Interviewer: The target is a DUF4913 domain-containing protein from Actinomycetes: MNRPGGTDYADALAALAALTEAPAEAPTAGAEGTRPGEPADDEAELYFGSVDEFVREVIVPMYRRKVGPRGGRRWSAQWWRNAEAVSRLDSLWRAWEHLRLDGATGMSTWWRDHADYHMNALFDPDGPFAASTDENKAGEPLPYASPPPGLFTDVRSA

The starting design is a 65-residue minibinder: GPSAKEQNRNHNIKVLEHMLMEADPEHYDRISEIIKKLPSEVLEKVVEGFMEEEVLAFFEELKKP

Predicted starting complex, target first:
Amino acid sequence: MNRPGGTDYADALAALAALTEAPAEAPTAGAEGTRPGEPADDEAELYFGSVDEFVREVIVPMYRRKVGPRGGRRWSAQWWRNAEAVSRLDSLWRAWEHLRLDGATGMSTWWRDHADYHMNALFDPDGPFAASTDENKAGEPLPYASPPPGLFTDVRSA
Amino acid sequence: GPSAKEQNRNHNIKVLEHMLMEADPEHYDRISEIIKKLPSEVLEKVVEGFMEEEVLAFFEELKKP
Repeated sequence: MNRPGGTDYADALAALAALTEAPAEAPTAGAEGTRPGEPADDEAELYFGSVDEFVREVIVPMYRRKVGPRGGRRWSAQWWRNAEAVSRLDSLWRAWEHLRLDGATGMSTWWRDHADYHMNALFDPDGPFAASTDENKAGEPLPYASPPPGLFTDVRSA
Repeated sequence: GPSAKEQNRNHNIKVLEHMLMEADPEHYDRISEIIKKLPSEVLEKVVEGFMEEEVLAFFEELKKP
């Protein structure tokens, strides 16, 4: 189902012409700097292989809240377009992987300290998804669309 | 590590490059090099504000000489 008229294509092209005429921003140089503290062999023990798998299998079906442009919560089916959202959801995924192993309080801690905190930040009407028009009905899973192939690779097979 | 602005820019480039590979692999190298040189504000507007068909049209504009 096409959404006509939500994004002003002509204005976006005009902005491109104005900005690309004088590109002043240097691209990031040397992103392969040392990344301390990332243990590669622990990743083979993860339950999910990527943040996308985690979002699709856990967040979308479990964190059911009514979202939409006319309510108090915003969410995007294309969450992977937003860098803050990816960072927060990746943090939720990795905390879930760790905390699920603590049978006493791990999941309670995960819900209270991680899931509710980050999801409330993402749902903020002024937050990362403020411009989204994606919506659902109360009690339905969150809207979801697959990222482009290759954007999130399975870290267990590295 | 990279600043928050650098992280946002790198993410936007990565998103557009993966969408581009799916949409137009034949011209990937040429268009990807243009994307990497665009101002961060342009990348952000496209990634956060464009519908998918508008992103595809944007790639076609970048392909023009």

Where do they meet?

Designer: Binder helix 1 lies against target W80, A83, V86 and the loop from P148 to L151. Binder V47 and F50 hydrogen-bond through their backbones to target R81, and the binder's second half also meets the target's N-terminal region. These structures, like every verdict on binding here, come from prediction rather than measurement.

Interviewer: What does M51S/P65H do, in the loop before binder helix 4 and at the C-terminus?

Designer: Predicted binding is improved, and this becomes the running best. Binder M51 only grazes target R3 and R81, and serine stays marginally in touch with R81. Unlike proline, binder H65 settles against target L16 and T20, though binder P39 loses target L19. Either swap could account for the gain.

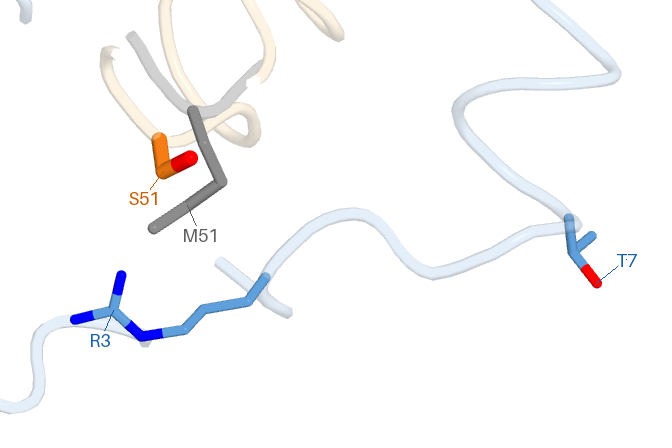
M51S near target R3 and T7, with the old side chain gray, the new one orange and target residues blue. Throughout, dashed lines are the polar contacts of just the one model drawn; only those that persist from model to model count as bonds in the text.

Interviewer: How about M19H/L38Y, in helix 1 and the loop before helix 3?

Designer: It ranks far lower and is dropped. Binder M19 brushes target P148, and binder L38 brushes target L16, L19 and E25. The variant cannot be placed reliably, so those light contacts leave the loss unexplained.

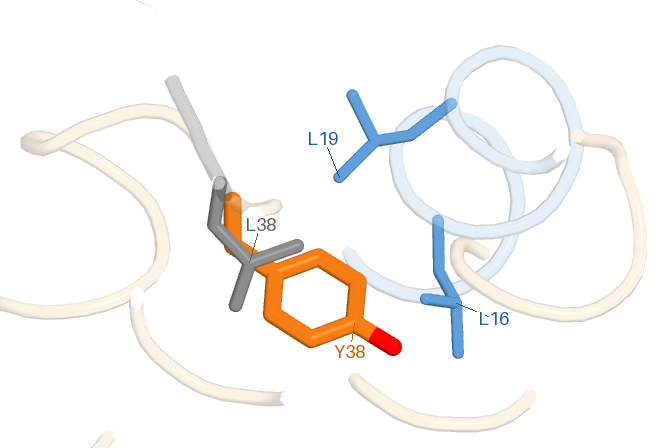
L38Y, overlaid on the earlier design's pose, with target L16 and L19.

Interviewer: And E52D, in helix 4?

Designer: The modelled interface improves, so the swap is kept. Glutamate hardly engages target Q78 and R81, whereas aspartate hydrogen-bonds to Q78 and forms a salt bridge with R81. The charge is the same, suggesting that the shorter side chain positions it better.

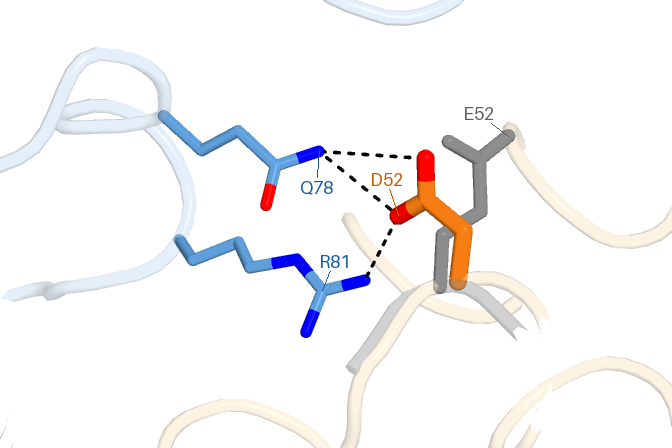
E52D with target Q78 and R81.

Interviewer: What comes of V55Q, in the same helix?

Designer: Predicted binding is sharply reduced. Glutamine hydrogen-bonds to target R81, which valine only skims, and binder M19 gains target W80. But binder D52 loses its bond to target Q78, so the new polar group may disturb a better arrangement. Valine stays.

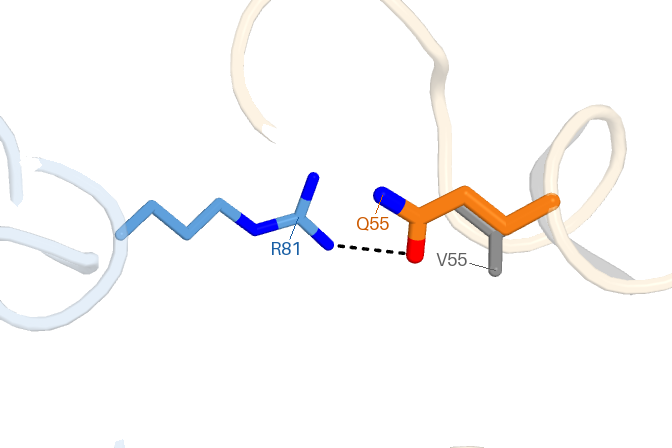
V55Q beside target R81.

Interviewer: How does L38I/V47N fare, in the loop and helix 3?

Designer: It is a far poorer predicted binder, with no dependable pose. In the running best, binder L38 rests on target L16 and L19, while binder V47 packs against target R81 and bonds to it through the backbone. Polar asparagine may suit that packing badly, but this round cannot separate the swaps.

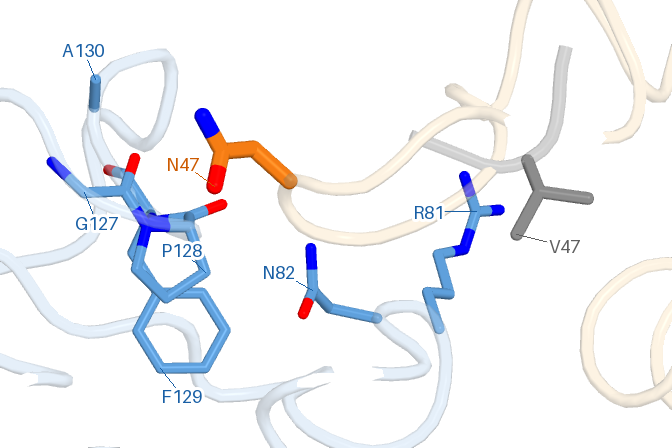
V47N with target R81, N82 and G127 to A130.

Interviewer: What about S51W/D52Q, where helix 4 begins?

Designer: The modelled interface deteriorates badly, and the binder's placement becomes uncertain. Glutamine lacks the charge behind binder D52's salt bridge to target R81, and tryptophan adds bulk where serine only brushes that arginine. Either could be responsible, and neither is kept.

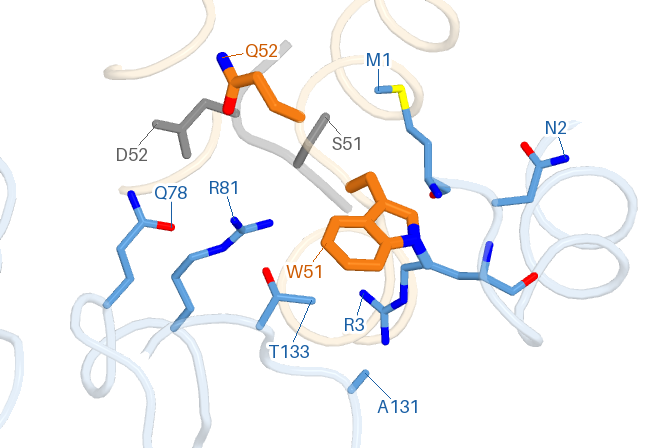
S51W/D52Q with target residues including R3, Q78 and R81.

Interviewer: And V47Y alone, in helix 3?

Designer: That is predicted to diminish binding greatly, again without a reliable pose. Here the loss belongs to binder position 47. A large aromatic ring probably cannot fit where compact valine sits against target R81, so valine remains.

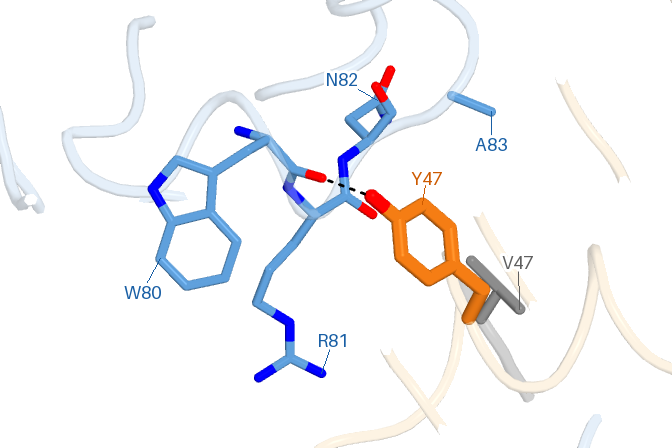
V47Y with target W80, R81, N82 and A83.

Interviewer: What happens with H18D, in helix 1?

Designer: It ranks far below the running best. Histidine lies across target P148, G150 and L151. Aspartate retains P148 and hydrogen-bonds to the L151 backbone, but gives up the other packing. A negative charge is likely costly against this largely nonpolar loop, even with a hydrogen bond.

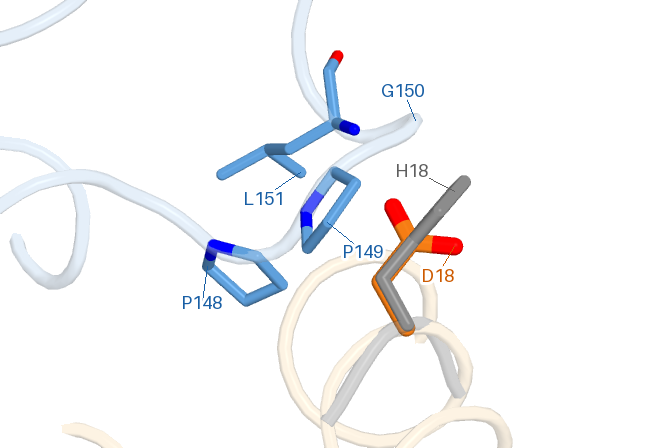
H18D beside target P148 to L151.

Interviewer: How about F50K, in the loop after helix 3?

Designer: Predicted binding is essentially unchanged, and phenylalanine stays. Lysine loses the ring's packing on target D8 and Y9 but preserves the backbone hydrogen bond to target R81. That suggests the backbone matters more here than the side chain.

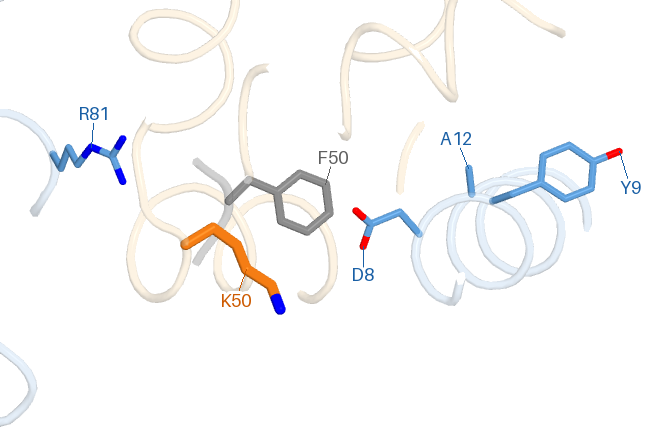
F50K with target D8, Y9, A12 and R81.

Interviewer: What does N8A do, early in helix 1?

Designer: It is predicted to boost binding and joins the running best. Both asparagine and alanine make only glancing contact with target A83, although binder V46 gains a backbone hydrogen bond to target R81. Alanine favors helices and may steady this one, but the local contacts don't explain the gain.

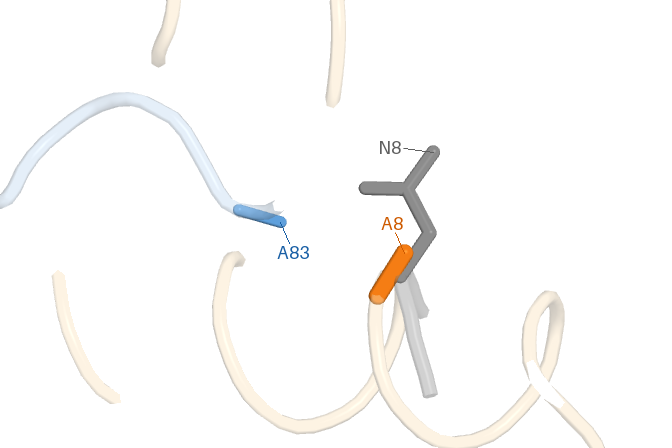
N8A near target A83.

Interviewer: And H65Q, at the C-terminus?

Designer: It ranks about level, so histidine is retained. Both side chains lean on target L16, and the contact apparently doesn't require a ring. Binder P39 loses target A15 without evident cost.

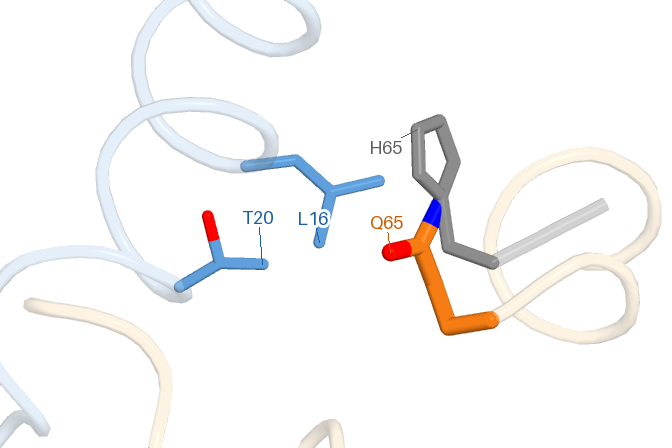
H65Q with target L16 and T20.

Interviewer: Where does H11I/E48N rank, with swaps in helices 1 and 3?

Designer: Far lower, and it is set aside. Isoleucine preserves binder H11's packing on target A83 and V86, but its side chain cannot hydrogen-bond to the target W80 backbone. Binder position 48 stays at the fringe of target R81 and N82 while losing its charge. The missing bond is a plausible cause, though neither swap is tested alone.

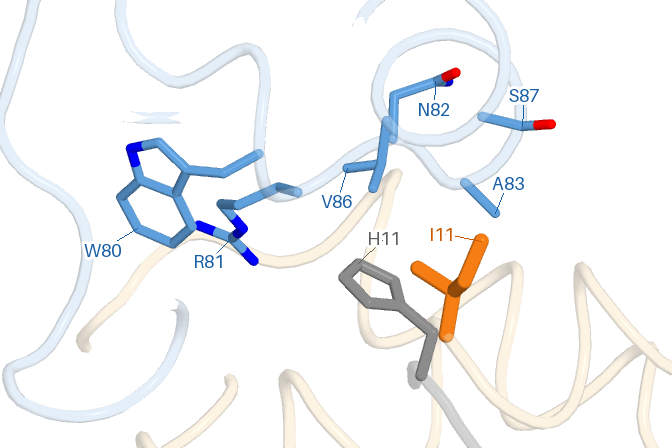
H11I with target residues including W80, A83 and V86.

Interviewer: What about L38M, in the loop before helix 3?

Designer: Predicted binding holds steady, and the running best stands. Leucine now only skims target L16 and L19, while methionine packs against L16. A flexible hydrophobic replacement seems acceptable, but the closer contact brings no clear benefit.

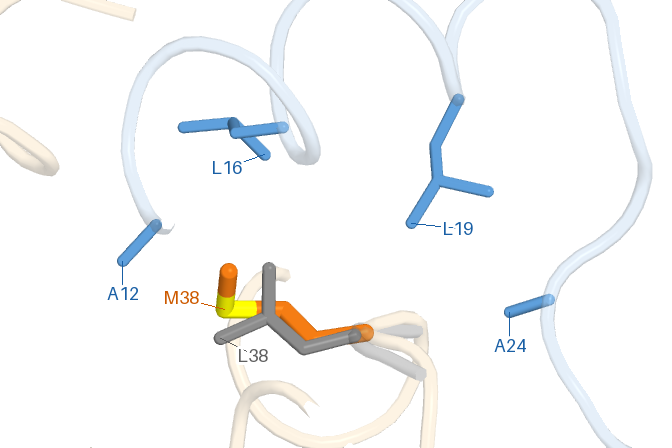
L38M with target A12, L16, L19 and A24.

Interviewer: How does H18Y do, in helix 1?

Designer: It is a comparable predicted binder and isn't adopted. Tyrosine covers target P148, G150 and L151 as histidine does, adding a hydrogen bond to the G150 backbone. Set beside aspartate, it suggests this loop accepts an uncharged ring much more readily than an acid.

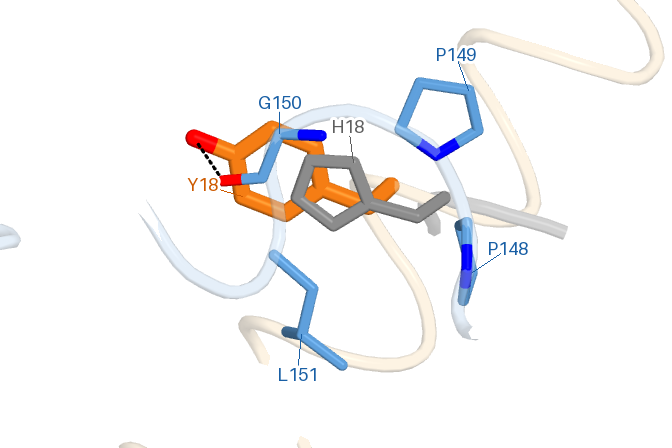
H18Y beside target P148 to L151.

Interviewer: And M19E/E61S, in helices 1 and 4?

Designer: Predicted binding is greatly reduced, so both are dropped. Binder M19 lightly touches target R81 and P148, whereas glutamate forms a salt bridge with R81 and packs on P148. Serine gives up most of binder E61's contact with target L13, and the pose shifts. A new salt bridge evidently doesn't ensure a better model, though the blame could lie with either swap.

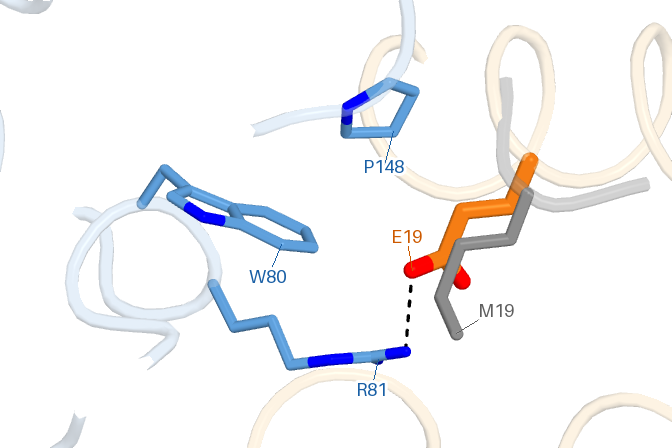
M19E with target W80, R81 and P148.

Interviewer: What comes of H18A/E61L, in those same helices?

Designer: It ranks higher and becomes the running best. Alanine still meets target P148 and L151, though not G150, and binder M19 now packs on target P148. Binder L61 has no lasting contact where glutamate rests on target L13, and some contacts elsewhere go, including binder V46's bond to target R81. Alanine may let helix 1 sit closer to the loop, but the credit belongs to the pair.

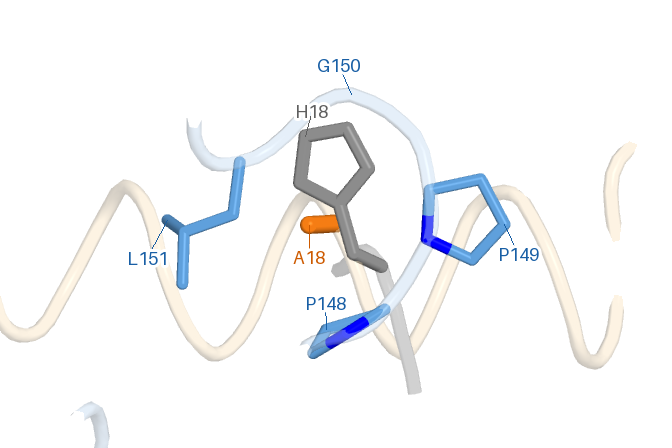
H18A beside target P148 to L151.

Interviewer: How about V46I, in helix 3?

Designer: The ranking hardly moves, so valine stays. It only grazes target R81, while the larger isoleucine reaches target A12 in a shifted pose, and binder K37 regains target L19. The extra packing brings no predicted advantage.

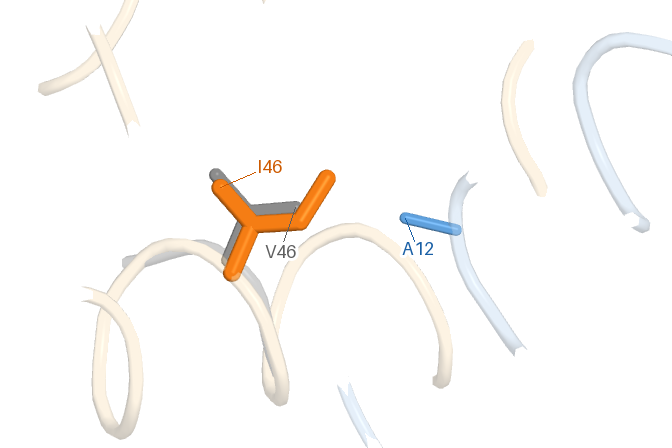
V46I near target A12.

Interviewer: What does M19L/H65Q do, in helix 1 and at the C-terminus?

Designer: Predicted binding is about the same despite a shift in pose, and neither swap is carried forward. Leucine rests on target P148 as methionine does, consistent with a hydrophobic side chain suiting that spot. Glutamine picks up target L16, where histidine by now has no stable contact.

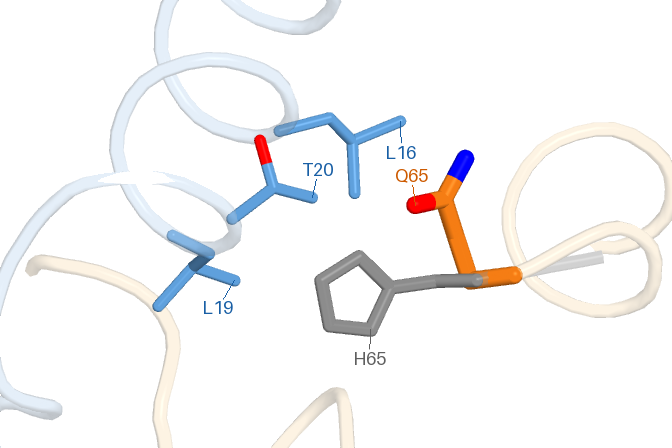
H65Q with target L16, L19 and T20.

Interviewer: And V15M/M19Q, both in helix 1?

Designer: The modelled interface deteriorates severely, leaving no trustworthy pose. In the running best, binder V15 nestles against target W80 and L151, and binder M19 against target P148. A longer side chain might crowd the first site, or a polar one might mismatch the second.

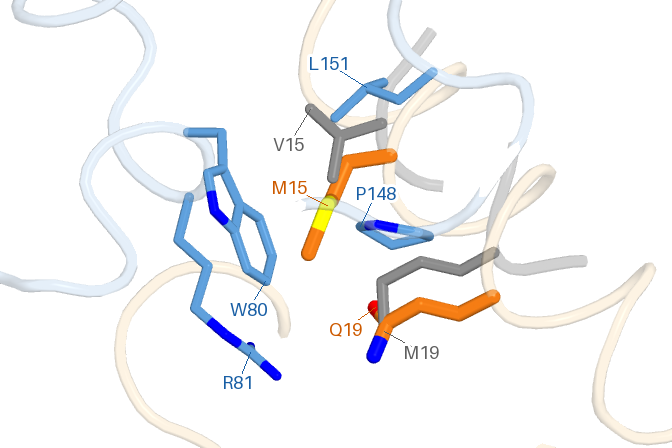
V15M/M19Q with target W80, R81, P148 and L151.

Interviewer: Which design ranks highest overall?

Designer: The one carrying N8A/H18A/M51S/E52D/E61L/P65H, a far better predicted binder than the start, with a confidently modelled interface: GPSAKEQARNHNIKVLEAMLMEADPEHYDRISEIIKKLPSEVLEKVVEGFSDEEVLAFFELLKKH

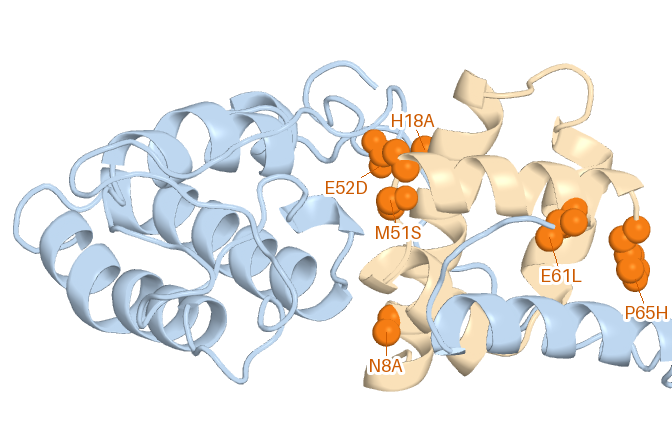
The final complex, with the target pale blue, the binder pale orange and side chains that differ from the start as orange spheres.

Interviewer: So what does this target want from a binder?

Designer: The predictions favor a close fit around target R81: backbone hydrogen bonds from binder positions 47 and 50, a compact valine at 47, and an aspartate at 52 that pairs with R81 and bonds to target Q78.

Along binder helix 1, they favor histidine at 11 for the target W80 backbone and valine at 15 against target W80 and L151. Facing target P148, they favor alanine or a ring at binder 18 and methionine or leucine at 19, while binder E22 rests on target P149. The preferences at binder 11, 15 and 19, and for alanine at 18, rest on paired swaps and are less certain.

On the binder, they argue against aspartate at 18, tyrosine at 47, glutamine at 55 and, more tentatively, polar side chains at 19. An added hydrogen bond or salt bridge seems worthwhile only when it leaves the surrounding fit intact.